Nanobody mutations against an Actinokineospora carrier domain-containing protein

The target was a carrier domain-containing protein from Actinokineospora.

Target sequence, possibly a single domain of the protein: MCISHEIAGMVRQVAQSCGGQVPEIGPNATLEGDLRFDSVDLAALQAALARRFGPGVDLPAHVNSLPLEAIIGLTVADVVDHVRAAVAG

Starting nanobody, numbered sequentially rather than by an antibody scheme: ELQLVESGGGLVQAGGSLTVSCAASGRGFSTYNMGWSRQAPGKERELVAVIGGSGKTFYADTVKGRFTISRDNAKNTLYLQMNSLKPEDTAMYYCAAIRGLSLRPDYWGQGTQVTVSG

Predicted structure:
């Protein structure tokens, strides 16, 4: 049960390191729309995920595989699902 | 539309320093996040550093503390200062212009070769 809480914490730290307001981070929060993430933030999040969960986690590759509307709607829950799938093998 | 041309690559001894530059021509340089990636022979291209329009930065762990990315929006130029170079830094270095959440660049340069001899 700790993976989703852990990842939400990483997302919060990335959002805070950009010096901005950090809205409530729930599973339905979108990275781009709600959290204002860009490619710098994505790179920082990927580095944190890889350190914690290993090199099998490649969030940028996942994002690159998505159509534009899915990228715009990408949520914290979607990141959690991707990490779970990558660590389960 | 943005065109990117890298320069400043060359041969340098291990422990040395080198700055590579990327000159952008066209419109909207300041609206892009700009990045450096590198590709060594037989390896996949890897992200080295990214810098946003506001100046926020990200560095790969393999270069953190040794490399500094910077940009000059008035001159439409991106820089990578590389210090304490190692043979493992030998690669073709590519400038990239990136928009949105993706790390898939809209534009790439042709690359500039950096070779670090032991």
């Amino acid at each position: 049960m700790c993976i989703s809480h852990e990842i939400a914490g990483m997302v919060r730290q990335v959002a805070q390191s950009c010096g901005g307001q950090v809205p409530e981070i729930g599973p339905n929060a979108t990275l781009e729309g709600d959290l204002r993430f860009d490619s710098v933030d994505l790179a920082a999040l990927q580095a944190a995920l890889a350190r914690r969960f290993g090199p099998g986690v490649d969030l940028p590759a996942h994002v690159n595989s998505l159509p534009l509307e899915a990228i715009i709607g990408l949520t914290v829950a979607d990141v959690v699902d991707h990490v779970r799938a990558a660590v389960a093998g | 539309e943005l065109q990117l041309v890298e320069s400043g690559g060359g041969l340098v001894q291990a422990g040395g320093s080198l700055t590579v530059s990327c000159a952008a021509s066209g419109r909207g340089f300041s609206t892009y996040n700009m990045g450096w990636s590198r590709q060594a022979p037989g390896k996949e291209r890897e992200l080295v550093a990214v810098i946003g329009g506001s100046g926020k930065t990200f560095y790969a762990d393999t270069v953190k503390g040794r490399f500094t990315i910077s940009r000059d929006n008035a001159k439409n130029t991106l820089y990578l200062q590389m210090n304490s170079l190692k043979p493992e830094d030998t690669a073709m270095y590519y400038c990239a212009a990136i928009r949105g959440l993706s790390l898939r660049p809209d534009y790439w340069g042709q690359g500039t070769q950096v070779t670090v001899s032991g």

Every structure and every statement about binding here came from computation, not from experiment.

Round 1 tried V50N in the binder's CDR2, and the variant was predicted to bind more weakly than the starting design. V50 had rested against target V40, one small hydrophobic side chain meeting another. With asparagine, the binder could not be placed reliably on the target, so there were no new contacts to interpret. A likely explanation is that a polar amide gives up favorable interactions with water when it sits against a valine side chain, which offers no hydrogen bond in return. The starting design remained the reference, meaning the best design so far, on which each new mutation was made.

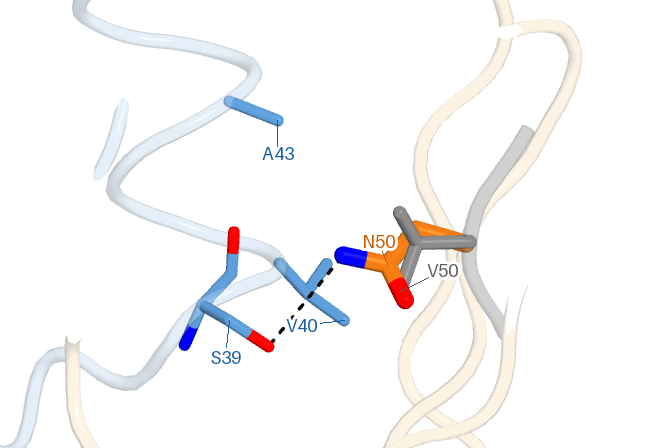
V50N is shown with target S39, V40 and A43, with the old side chain in gray, the new one in orange and the target's residues in blue. The close-ups each come from a single predicted structure, whose polar contacts are dashed; only those that persist from model to model count as bonds in the text.

In round 2, L103G in CDR3 was predicted to be strongly deleterious. The leucine had lain against target S39, L42, A43 and P60, a largely nonpolar patch, and the glycine variant gave no trustworthy model of the complex. Glycine removes the side chain entirely and also makes a loop more flexible, so both lost packing and a less ordered CDR3 may have contributed. L103 was kept.

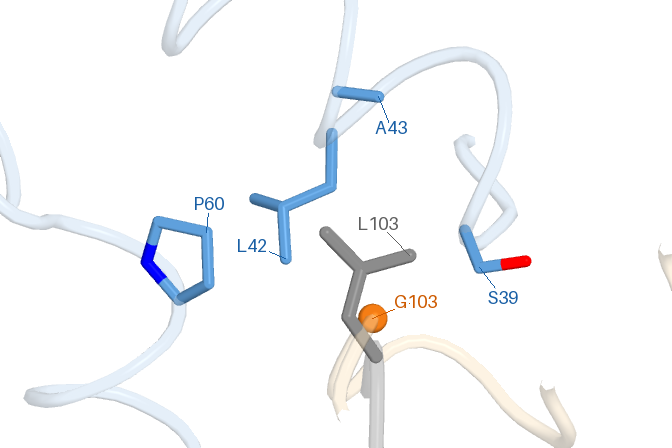
L103G is shown with target S39, L42, A43 and P60.

Round 3 made K56R in CDR2, giving what was expected to be a stronger binder. The lysine had formed salt bridges with target D38 and D41 while touching target C18 and V40. Arginine kept both salt bridges and the V40 contact, though not the one with C18. Its broad guanidinium group may have met the two carboxylates with better geometry, but the contacts alone did not explain the gain. The K56R variant became the reference.

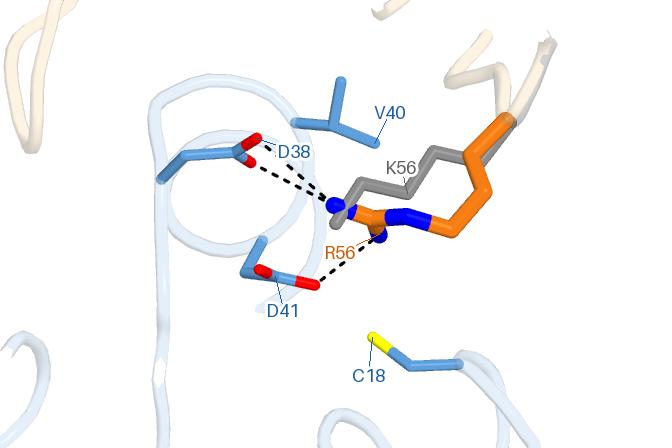
K56R appears beside target C18, D38, V40 and D41.

The CDR3 mutation S102Y, in round 4, was predicted to make binding much weaker. Serine had made a hydrogen bond to target N64, whereas no dependable bound arrangement emerged for tyrosine. This position lies between binder L101 and L103, both of which pressed against the target, so there was probably too little room for an aromatic ring. Although both residues carry a hydroxyl, tyrosine holds it much farther from the backbone. The serine stayed.

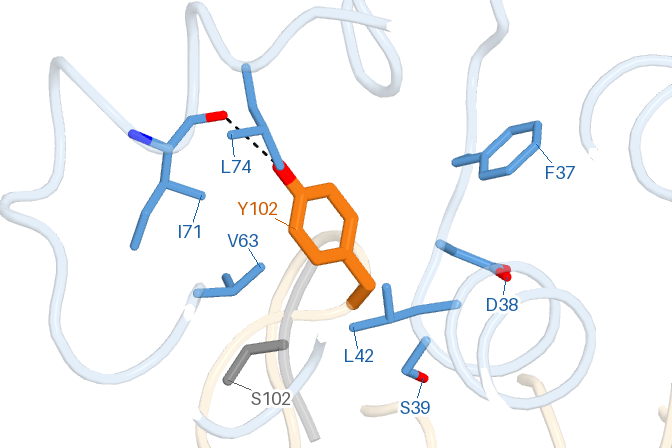
S102Y is drawn among target F37, D38, S39, L42, V63, I71 and L74.

Round 5 reversed a charge in CDR3 with R104E, which was predicted to be deleterious. In the reference, the arginine lay against target N64, while the shorter glutamate only grazed it. Reduced contact was one plausible cause. Another was electrostatic, since this face of the target carries several acidic residues and might disfavor an added negative charge, even though R104 had no salt bridge of its own. The reference was unchanged.

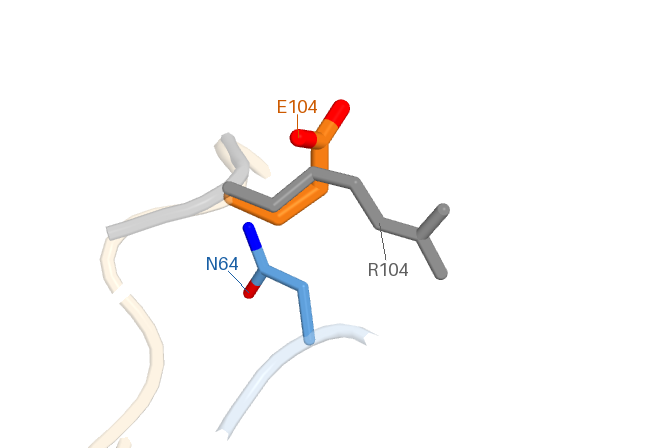
R104E is shown next to target N64.

With G52H in CDR2, round 6 produced a variant expected to be a far weaker binder. The glycine had made only glancing contact with target V40, and the histidine variant could not be positioned with confidence. A residue with little contact can still matter: glycine may have let the loop approach the target closely, or adopted a backbone shape that other residues tolerate poorly. G52 was retained.

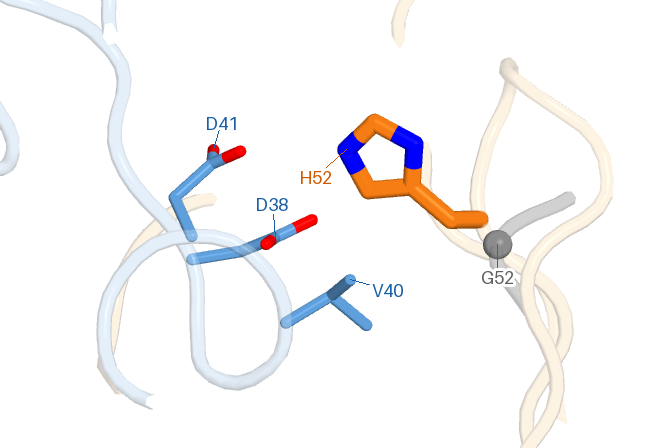
G52H appears with target D38, V40 and D41.

Round 7 introduced N33T in CDR1, and the design was predicted to bind much more weakly. The asparagine had hydrogen-bonded to target D38 and S39. With threonine, the modelled complex was too uncertain to read. Threonine is also polar, but it is shorter, branches close to the backbone and has a hydroxyl in place of an amide, so it probably could not reach the same partners. N33 remained in place.

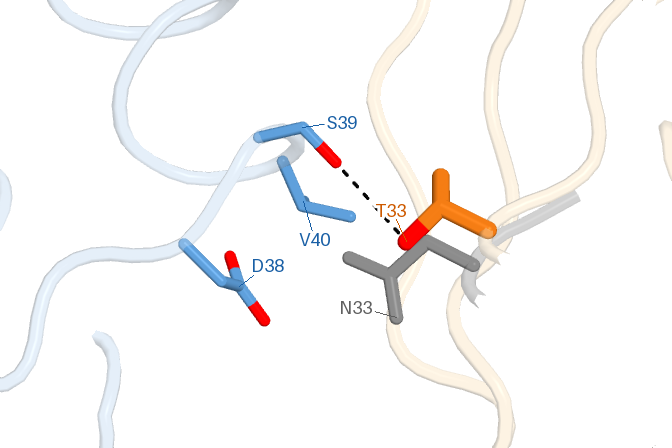
N33T is drawn with target D38, S39 and V40.

Round 8 returned to CDR3 with R104S, and weaker binding was predicted. Serine still touched target N64, as arginine had, so the contacts did not account for the difference. Both this mutation and R104E shortened the side chain and removed its positive charge, suggesting that length, charge or both were useful here. The reference kept R104.

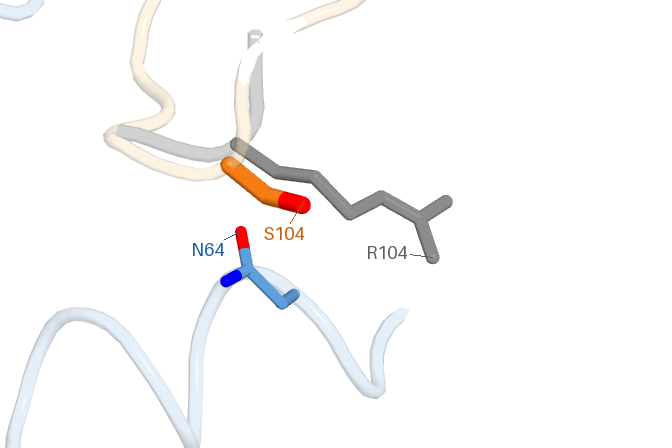
R104S is shown beside target N64.

In round 9, the CDR3 mutation I98Y was predicted to be beneficial. Isoleucine had scarcely reached target S39, whereas tyrosine packed against it. Other binder residues also gained contacts with that serine: N33 now packed against it, and G100 and S102 each added a backbone hydrogen bond to it. The larger ring may have filled a gap and helped the loops settle around target S39, an example of how a mutation's effects can extend beyond its own side chain. The reference now carried K56R+I98Y.

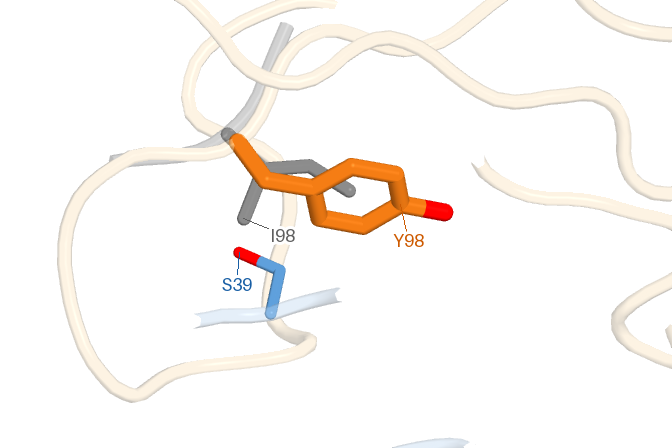
I98Y is shown with target S39.

Round 10 tested F58M in CDR2, and the result was expected to be a much weaker binder. The phenylalanine had covered target A43, A44 and A47, and the methionine variant had no convincing placement on the target. Alanines clustered on a helix leave a shallow nonpolar surface that suits a broad, rigid ring. Methionine is hydrophobic too, but its narrow, flexible chain probably covered that surface less well. F58 was kept.

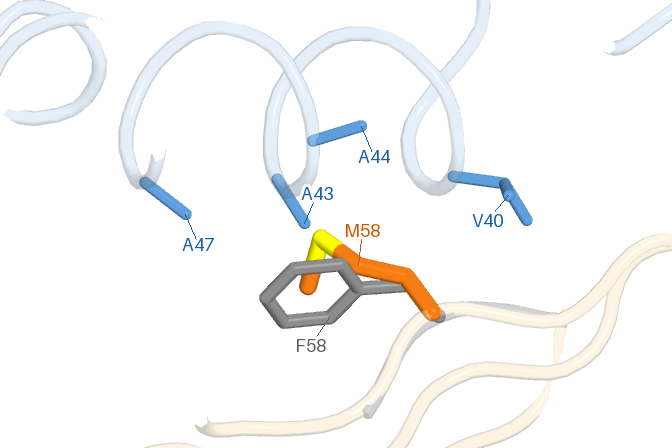
F58M, with the variant laid onto the earlier design's pose, is shown with target V40, A43, A44 and A47.

R56Y, made in CDR2 in round 11, was predicted to be highly deleterious. In the reference, R56 formed salt bridges with target D38 and D41 and touched target C18 and V40. How the tyrosine variant would sit remained unresolved. Tyrosine has no positive charge to offer the two aspartates, and its stiff ring may also have fitted badly where a flexible chain had been. The mutation was not carried forward.

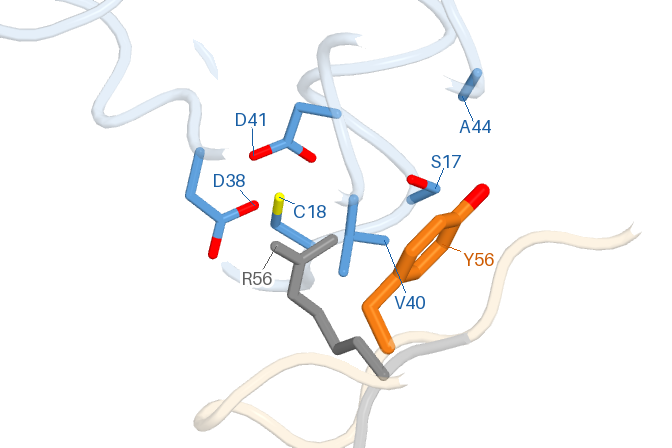
R56Y, overlaid on the earlier design's pose, appears with target S17, C18, D38, V40, D41 and A44.

Round 12 placed G100R in CDR3, and this variant was predicted to bind more tightly. The glycine had engaged target S39 through backbone hydrogen bonds alone. Arginine preserved those, added a salt bridge to target E32, and packed against target E32, L68 and I72. Its combination of a long hydrocarbon stem and a charged tip seemed well suited to a patch where nonpolar residues lie near an acid. Binder N33 lost its hydrogen bond to target D38, apparently an affordable cost. The reference became K56R+I98Y+G100R.

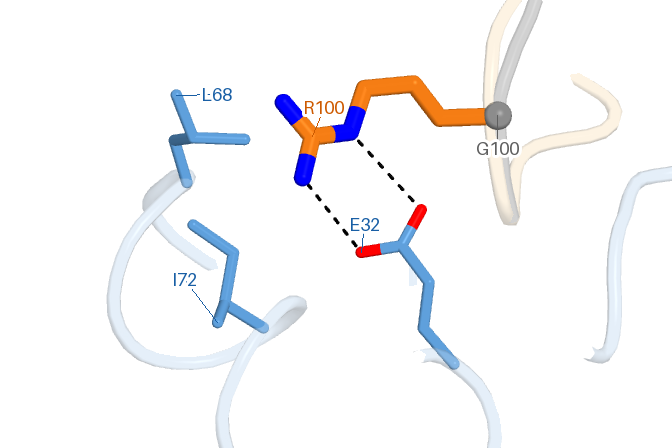
G100R is drawn with target E32, L68 and I72.

Round 13 changed the same position with R100N, for which much weaker binding was predicted. Asparagine maintained the backbone hydrogen bonds to target S39 but lost the salt bridge and all the packing against target E32, L68 and I72. Because the backbone interactions survived, the comparison pointed to the arginine side chain as the source of the advantage. R100 stayed.

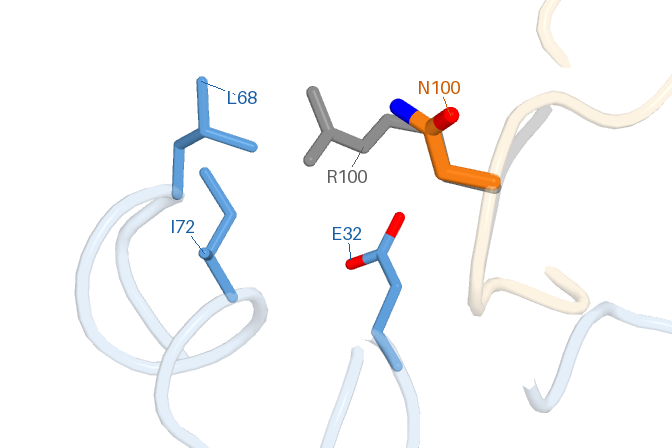
R100N appears with target E32, L68 and I72.

In round 14, R56N in CDR2 was expected to give a weaker binder. By this stage, the reference showed R56 touching target C18 and forming a salt bridge with target D41 only. Asparagine instead hydrogen-bonded to target D38 and touched target V40. A neutral hydrogen bond seemed to be only a partial substitute for a charge pair, although the predicted penalty was milder than tyrosine's had been against an earlier reference. R56 was retained.

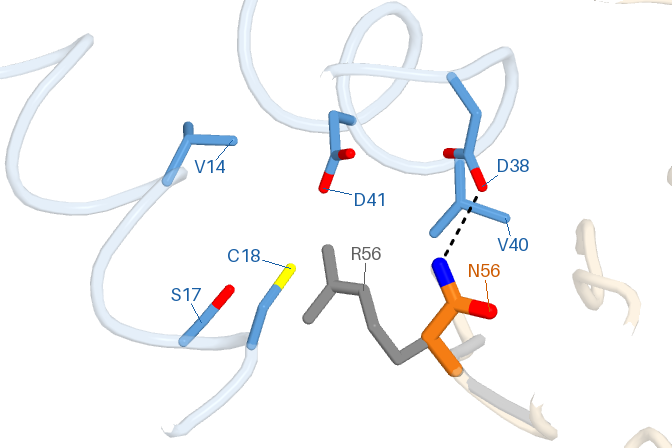
R56N is shown among target V14, S17, C18, D38, V40 and D41.

Round 15 tried R100L in CDR3, and the mutation was predicted to be strongly deleterious. Like asparagine, leucine kept only the backbone hydrogen bonds to target S39. It could not form a salt bridge with target E32, and despite being hydrophobic it did not pick up target L68 or I72 either. Together, the variants at this position suggested a need for arginine's reach and charge, without separating the two. The reference did not change.

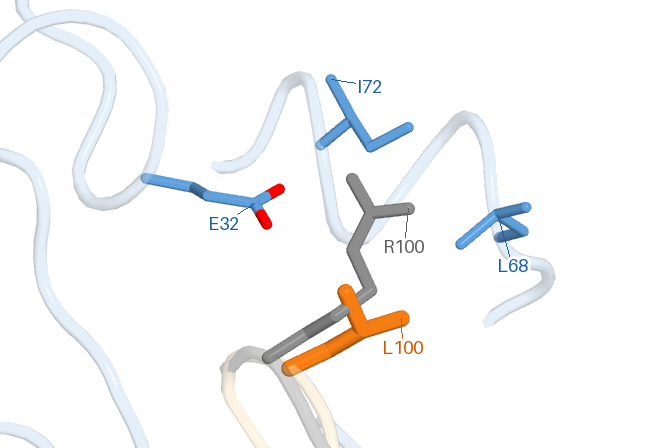
R100L is shown beside target E32, L68 and I72.

Round 16 restored the starting CDR2 residue with R56K, a change predicted to be roughly neutral. Where arginine touched target C18 and paired with target D41, lysine kept both interactions and added a contact with target V40 and a salt bridge with target D38. More contacts therefore did not mean tighter predicted binding. The advantage of arginine in round 3 was no longer evident after the CDR3 mutations, so it may have depended on the surrounding sequence. The reference kept R56.

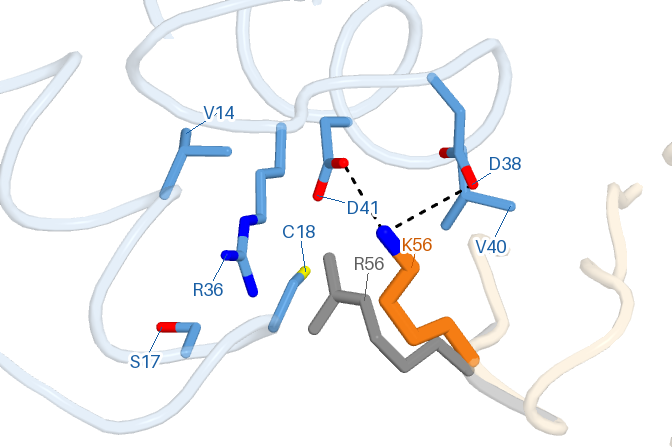
R56K is drawn with target V14, S17, C18, R36, D38, V40 and D41.

The best design overall was K56R+I98Y+G100R, from round 12. It was predicted to bind far more tightly than the starting nanobody, although confidence in its modelled interface was only moderate.

Final nanobody sequence: ELQLVESGGGLVQAGGSLTVSCAASGRGFSTYNMGWSRQAPGKERELVAVIGGSGRTFYADTVKGRFTISRDNAKNTLYLQMNSLKPEDTAMYYCAAYRRLSLRPDYWGQGTQVTVSG

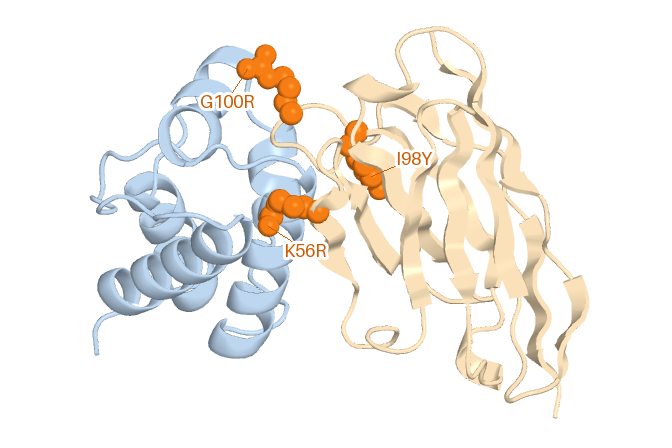
The whole final complex is shown with the target in pale blue, the binder in pale orange and the side chains changed by K56R+I98Y+G100R as orange spheres.

For this target, the predictions favored a binder that closely surrounded target S39, using asparagine at binder position 33, tyrosine at 98 and the CDR3 backbone at 100 and 102. They also favored long, positively charged side chains: arginine at 100 for target E32 and the nearby L68 and I72, arginine or lysine at 56 for target D38 and D41, and arginine at 104 beside target N64.

The preferred nonpolar contacts were binder V50 against target V40, the ring of binder F58 over the target's helical alanines, and binder L103 against target L42, A43 and P60. Binder L101, which packed among target L31, F37, L42 and I71, and the binder's framework residue D61, which formed a salt bridge with target R51, also belonged to the interface but were never varied. The predictions argued against bulky residues at binder positions 52 and 102, loss of positive charge at 56, 100 or 104, a polar residue at 50 and removal of the side chain at 103. Even the seemingly mild N33T and F58M were strongly disfavored, suggesting that these positions needed a particular shape as well as suitable chemistry.